Scientist: The target is a YHS domain-containing protein from an Opitutae bacterium: MNKFYYLFLILPFFNAFSAEKQILCPIFVEDEIDEEEVVEYKGFKVFMCCGTCVKEWNKNPDYYAKVAQSMKTVPQISKVDLSSVKLMFQRFCPLRNDRVVHPGSPSVTFKGHKIYFFKESDIKRKWTKDPESYFKKAREAGLLPQFDKK

The starting design is a 66-residue minibinder: SPDRAFAEAMGMNRQEVRAYLMRQLKEYYGMLDQMEGHVDNPDVARRFDELMQLVAEIRADLKELQ

The two are predicted to dock like this:
């Protein structure tokens, strides 16, 4: 078998991977989907890990869909036209770094920028107890890119 | 986690343990959502924190059992 035969074999396998199945929740991005936790979006089924994420998706479906496109978590919506949707610089909650946030998420203003959180209870129970420490940790983890822009 | 220990004590195989843990995780997320608005009550806040710890332990178990 020569080198040209290897190249042709690789091409068919690459095409087979273009129709990948959804594995992970688009909101709790490290949690596996549950097929019973589903929304209908633009004629496609989109799966979540839990009822929490089903409710959360329905708060801002177009925004979460655009995030899912950018992360390639939901292959079945990869071709939906979301060009009108603008994403924030911040992707994840700084206290729960695998949970996607959106412009309607709970927020504080801190050092001249909005910081978004997945749950409001984390603001009063954690953030307000030590904002400088959480801010430093979140920036070191790359979770607050709005503070890294000049 | 306590949930994994229970499932293994019941004789569940790896796939059954994973399915059980995913069901428990989903239930705990639902309970946390119901409790979110009530965490000013100290008894609710204590139970909320216990559930948050159970969630963290199940998520770690599921990653180990992949």
């Amino acid at each position: 078998m020569n080198k040209f035969y290897y190249l042709f074999l690789i091409l068919p396998f690459f095409n087979a991977f273009s129709a990948e199945k959804q594995i992970l929740c688009p909101i709790f991005v490290e949690d596996e989907i549950d097929e019973e936790e589903v929304v209908e979006y633009k004629g496609f089924k989109v799966f979540m890990c839990c009822g929490t994420c089903v409710k959360e998706w329905n708060k801002n479906p177009d925004y979460y869909a655009k995030v899912a496109q950018s992360m390639k978590t939901v292959p079945q919506i990869s071709k939906v036209d979301l060009s009108s949707v603008k994403l924030m610089f911040q992707r994840f909650c700084p206290l729960r770094n695998d949970r996607v946030v959106h412009p309607g998420s709970p927020s504080v203003t801190f050092k001249g920028h909005k910081i978004y959180f997945f749950k409001e209870s984390d603001i009063k129970r954690k953030w307000t107890k030590d904002p400088e420490s959480y801010f430093k940790k979140a920036r070191e983890a790359g979770l607050l890119p709005q503070f890294d822009k000049k | 986690s306590p949930d994994r220990a229970f499932a293994e004590a019941m004789g569940m195989n790896r796939q059954e343990v994973r399915a059980y843990l995913m069901r428990q995780l989903k239930e705990y997320y639902g309970m946390l959502d119901q409790m979110e608005g009530h965490v000013d009550n100290p008894d609710v806040a204590r139970r909320f924190d216990e559930l948050m710890q159970l969630v963290a332990e199940i998520r770690a178990d599921l990653k180990e059992l992949q």

How does it sit?

Colleague: Its second and third helices and the loop between them face the target. Binder arginines and lysines meet acidic target loops, binder carboxylates meet a basic patch, and binder Tyr29 rests against the target's Phe28 and Cys50. All structures and binding effects here are computed, not measured.

Scientist: Binder Arg59 forms salt bridges with the target's Glu30, Asp31 and Asp98, and binder Lys63 with Glu30. If I introduce Arg59 to Gln and Lys63 to Met, does binding go down?

Colleague: Yes, predicted binding drops sharply, and no reliable pose emerges. Removing both positive charges probably leaves that acidic cluster without a partner.

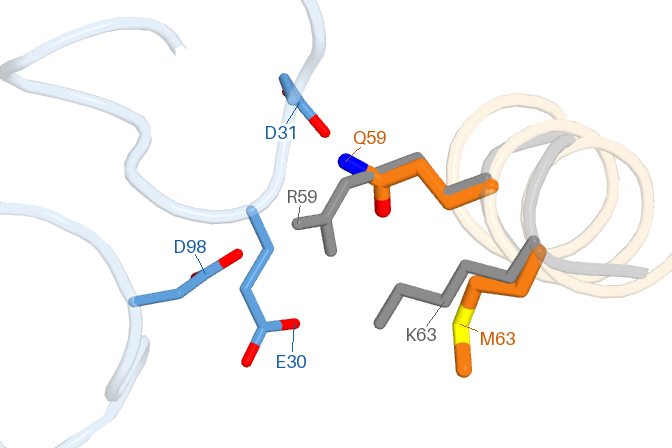
Arg59 to Gln and Lys63 to Met, overlaid on the earlier pose near target Glu30, Asp31 and Asp98, with old side chains gray, new ones orange and target residues blue. Each close-up shows one of several predicted models, with close polar atoms joined by dashes; a bond that most other predictions lack is treated as absent in the text.

Scientist: Binder Glu36 touches the target's Lys119 and hydrogen-bonds to Ser121, while binder Val39 lies against its Arg125. Would Glu36 to His with Val39 to Glu mature affinity?

Colleague: No, predicted affinity erodes badly, and the binder's placement becomes uncertain. Lost hydrogen bonds or the new loop charge could be responsible.

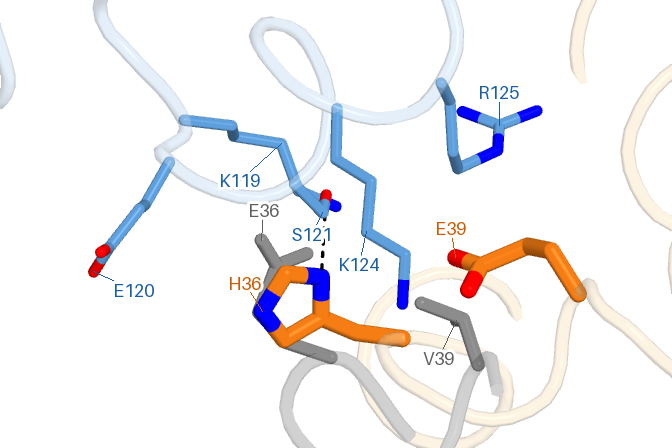
Glu36 to His and Val39 to Glu, near target Lys119, Ser121 and Arg125.

Scientist: Binder Lys26 pairs with the target's Asp34, Glu36 and Glu37 and touches Cys50; binder Asp40 pairs with its Lys124. Briefly, how does Lys26 to His with Asp40 to Leu change binding?

Colleague: It greatly erodes predicted binding. His26 hydrogen-bonds to the target's Asp34 and Cys49 backbone, while Leu40 finds no lasting partner. Those hydrogen bonds apparently cannot repay the lost salt bridges.

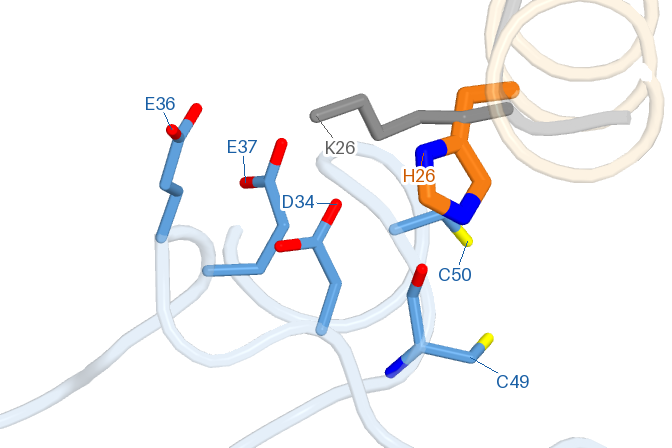
Lys26 to His, near target Asp34, Glu36, Glu37, Cys49 and Cys50.

Scientist: Classify Arg59 to Ala alone, at the position facing the target's Glu30, Asp31 and Asp98: affinity-enhancing, affinity-reducing or neutral?

Colleague: Strongly affinity-reducing in the prediction, with no dependable pose. Binder Lys63 remains, so it seemingly cannot hold that cluster without a cation at 59.

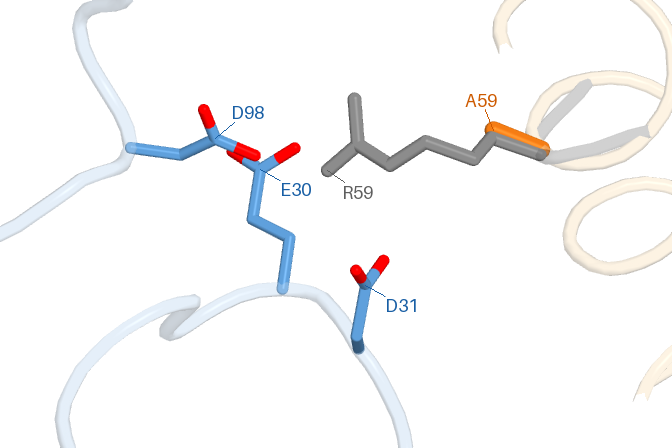
Arg59 to Ala, overlaid on the earlier pose near target Glu30, Asp31 and Asp98.

Scientist: Does Val39 to Arg, beside the target's Arg125, enhance binding?

Colleague: No, it reduces predicted binding. Arg39 gains a salt bridge to the target's Asp122 and a hydrogen bond to Ser121, but comes close to its Arg96 and Arg125, and binder Asp49 loses its bridge to Arg125. Fitting a long, charged side chain here probably costs more than it gains.

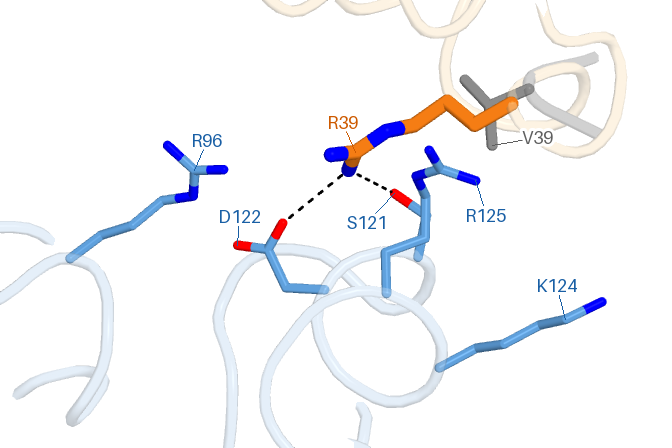
Val39 to Arg, near target Arg96, Ser121, Asp122 and Arg125.

Scientist: Binder Asp33 bridges the target's Lys55 and Lys119. What would you expect from Asp33 to Lys?

Colleague: Expect much weaker binding; the modelled complex has no settled arrangement. The reversed charge probably turns attraction to those lysines into repulsion.

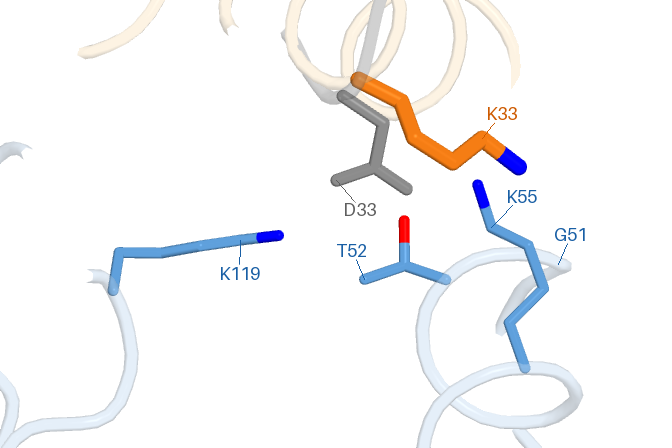
Asp33 to Lys, overlaid on the earlier pose near target Lys55 and Lys119.

Scientist: Binder Gln15 has no steady target contact, and Arg59 pairs with the target's Glu30, Asp31 and Asp98. If I introduce Gln15 to Glu and Arg59 to Lys, does binding go down?

Colleague: No, predicted binding goes up, and this variant becomes the working design. Lys59 keeps the same salt bridges, Glu15 has no steady partner either, and binder Glu36 adds a hydrogen bond to the target's Glu120 backbone. Lysine appears to supply the needed charge, but neither replacement can be credited separately.

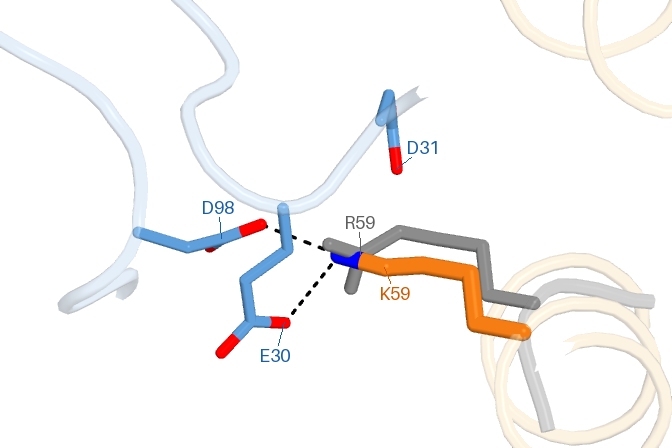
Arg59 to Lys, near target Glu30, Asp31 and Asp98.

Scientist: In that working design, would Val39 to Glu alone, against the target's Arg125, be affinity-maturing?

Colleague: No, computed affinity falls steeply. Glu39 touches Arg125 without forming a salt bridge. Binder Lys26 loses its bridge to target Glu36, and binder Glu36 its bond to the target's Glu120 backbone. Both charge signs have now fared poorly at 39, suggesting it suits a compact, nonpolar residue.

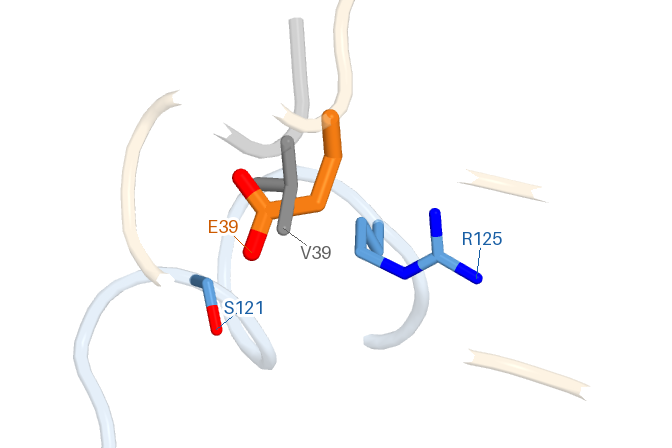
Val39 to Glu, near target Ser121 and Arg125.

Scientist: Binder Asp33 pairs with the target's Lys55 and Lys119, and binder Lys59 with the cluster around Asp31. What does Asp33 to Phe with Lys59 to Asn do to binding?

Colleague: It weakens predicted binding severely, leaving no trustworthy pose. Each replacement removes a charge that complements the target, so both may contribute.

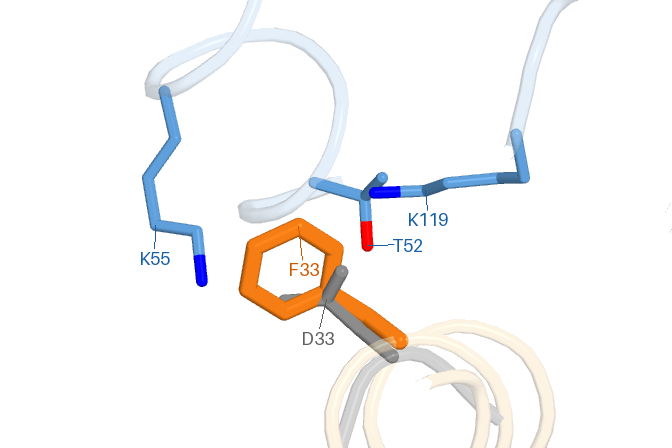
Asp33 to Phe, overlaid on the earlier pose near target Thr52, Lys55 and Lys119.

Scientist: Binder Phe48 only grazes the target's Arg96, Ser121 and Arg125. How would you classify Phe48 to Leu with Asp33 to Gly, at the position bridging the target's lysines?

Colleague: Heavily affinity-reducing, as modelled. Gly33 makes no lasting contact, and Leu48 just brushes Arg125. The missing carboxylate is a likely cause, and glycine can loosen a helix, though Leu48 may share the blame.

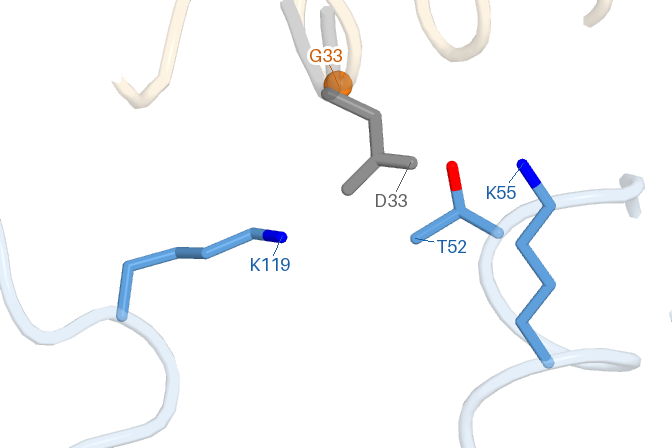
Asp33 to Gly, near target Thr52, Lys55 and Lys119.

Scientist: Binder Ala9, in the first helix, has no steady target contact, while Val39 rests on the target's Arg125. Does Ala9 to Glu with Val39 to Lys enhance binding?

Colleague: No, predicted binding is far weaker, and the pose is unresolved. That fits the trouble with long, charged residues at 39, although Glu9's effect is not separated.

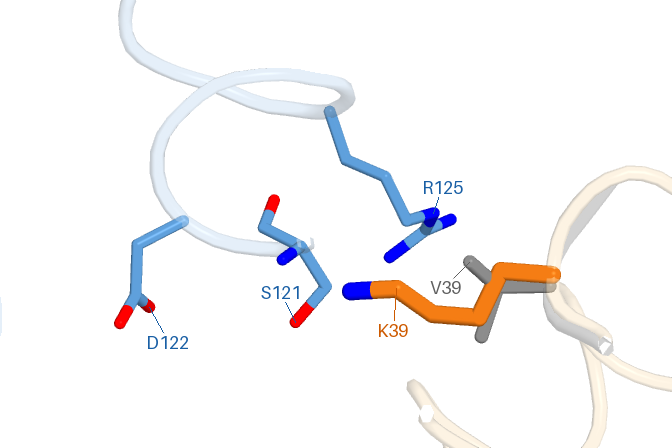
Val39 to Lys, overlaid on the earlier pose near target Ser121, Asp122 and Arg125.

Scientist: Binder Lys26 reaches the target's Asp34, Glu36 and Glu37, and binder Met52 lies against its Arg96. What would you expect from Lys26 to Asn with Met52 to Gln?

Colleague: Expect far weaker binding, with no convincing modelled placement. Asparagine lacks lysine's reach and charge, which may explain it; Gln52's share is unknown.

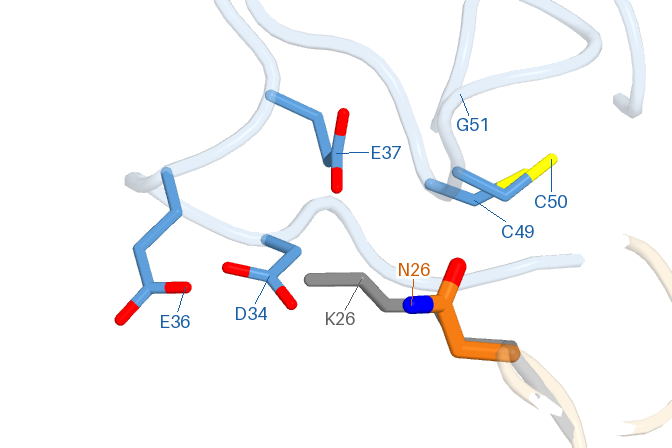
Lys26 to Asn, overlaid on the earlier pose near target Asp34, Glu36 and Glu37.

Scientist: Binder Arg18 pairs with the target's Glu32, and binder Glu36 hydrogen-bonds to Ser121 and the Glu120 backbone, beside Lys119. With Arg18 to Ser and Glu36 to Arg, does binding go down?

Colleague: Yes, it plunges in the prediction, and no pose is reliable. Serine is short and uncharged, while arginine cannot accept hydrogen bonds as glutamate does and may repel Lys119. Either could be costly.

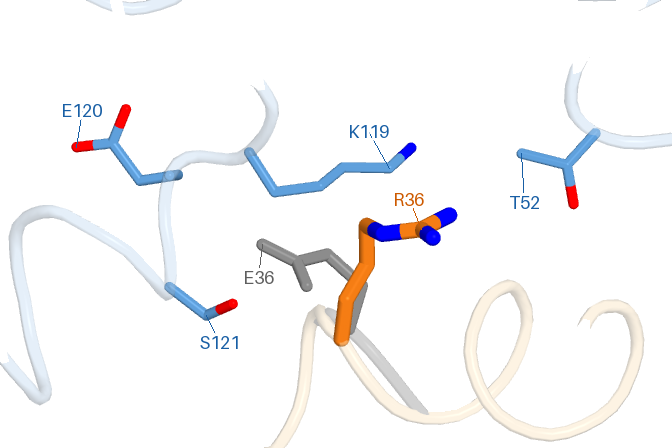
Glu36 to Arg, overlaid on the earlier pose near target Lys119, Glu120 and Ser121.

Scientist: Binder Met22 leans on the target's Glu32. Would Met22 to Thr mature affinity?

Colleague: No, it erodes predicted affinity greatly. Thr22 has no steady contact, and binder Lys26, a helical turn away, loses its contacts with target Glu36 and Cys50. Methionine's length probably helps seat this helix, which a short, branched threonine would do poorly.

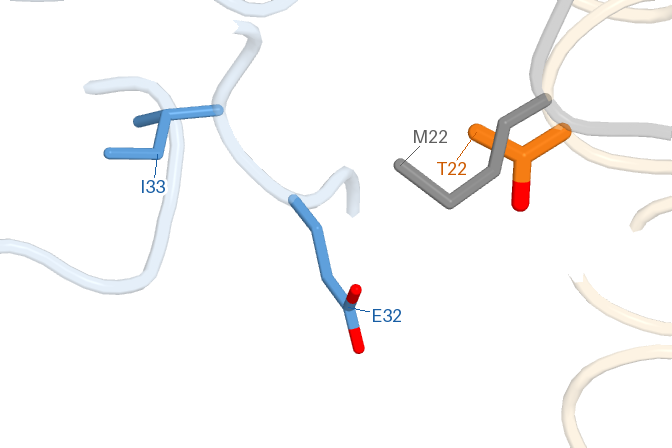
Met22 to Thr, near target Glu32 and Ile33.

Scientist: How does Lys26 to Thr alone, facing the target's Asp34, Glu36 and Glu37, change binding?

Colleague: It cuts predicted binding drastically, leaving the pose uncertain. Together with the histidine and asparagine variants, this suggests those acids need a long, positively charged partner.

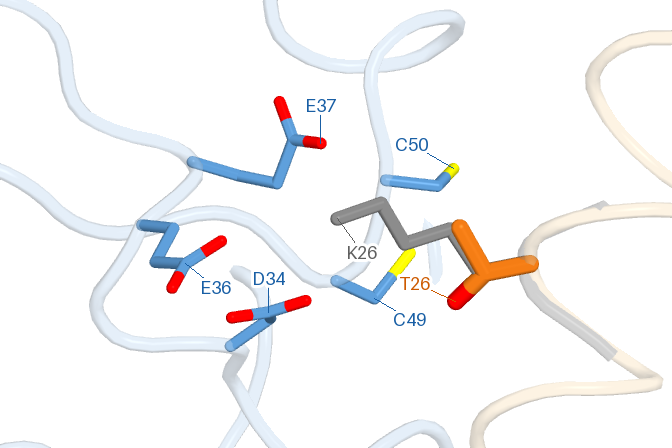
Lys26 to Thr, overlaid on the earlier pose near target Asp34, Glu36 and Glu37.

Scientist: Binder Met52 sits against the target's Arg96. How would you classify Met52 to Asp?

Colleague: Affinity-enhancing in the prediction, so it joins the working design. Asp52 forms salt bridges with the target's Arg96 and Lys119. Binder Phe48 now rests on Lys119, while binder Asp33 and Glu36 let go of it. A carboxylate seems to suit this basic patch better than neutral methionine.

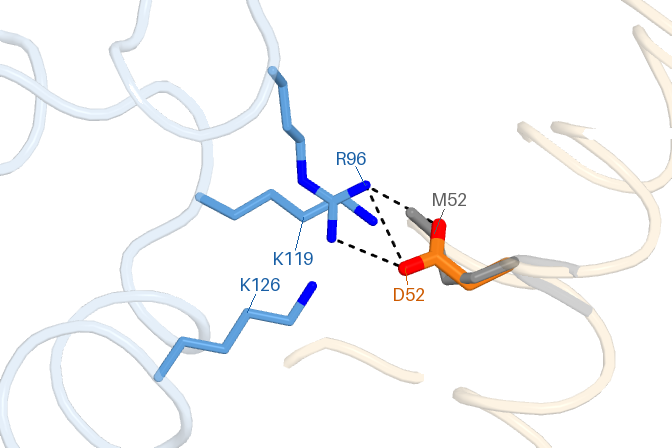
Met52 to Asp, near target Arg96, Lys119 and Lys126.

Scientist: Which design is best overall?

Colleague: The one carrying Gln15 to Glu, Met52 to Asp and Arg59 to Lys. It is predicted to bind far better than the start, with a confidently modelled interface: SPDRAFAEAMGMNREEVRAYLMRQLKEYYGMLDQMEGHVDNPDVARRFDELDQLVAEIKADLKELQ

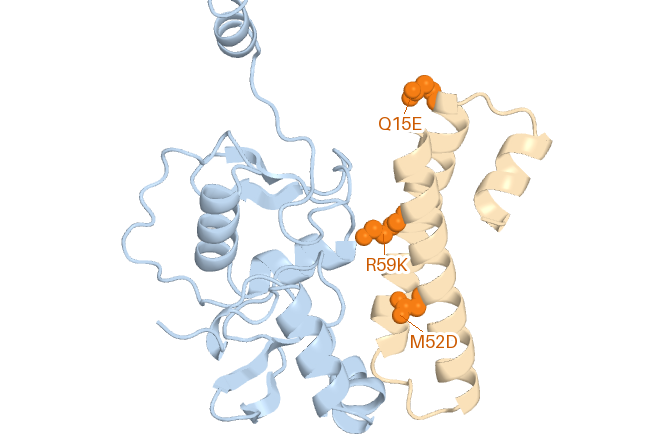
The whole final complex, with the target pale blue, the binder pale orange and side chains that differ from the start as orange spheres.

Scientist: What does this target want from a binder?

Colleague: The predictions favor charges matched to each patch. The acidic loops want long cations: binder Lys26 for the target's Asp34, Glu36 and Glu37, and lysine or arginine at 59 for Glu30, Asp31 and Asp98. The basic side wants carboxylates: binder Asp33 for Lys55, and Asp52 for Arg96 and Lys119. Nonpolar packing counts too, with a long Met22 against the target's Glu32 and a compact Val39 against its Arg125.

Binder Arg18, Glu36, Asp40, Phe48 and Lys63 also make contacts but were changed only in pairs, and Tyr29 and Asp49 were never varied, so their individual importance is less certain.

The predictions argue against neutralizing 26 or 59, removing or reversing the charge at 33, shortening 22 to threonine, and putting long, charged residues at 39, even with an opposite charge nearby.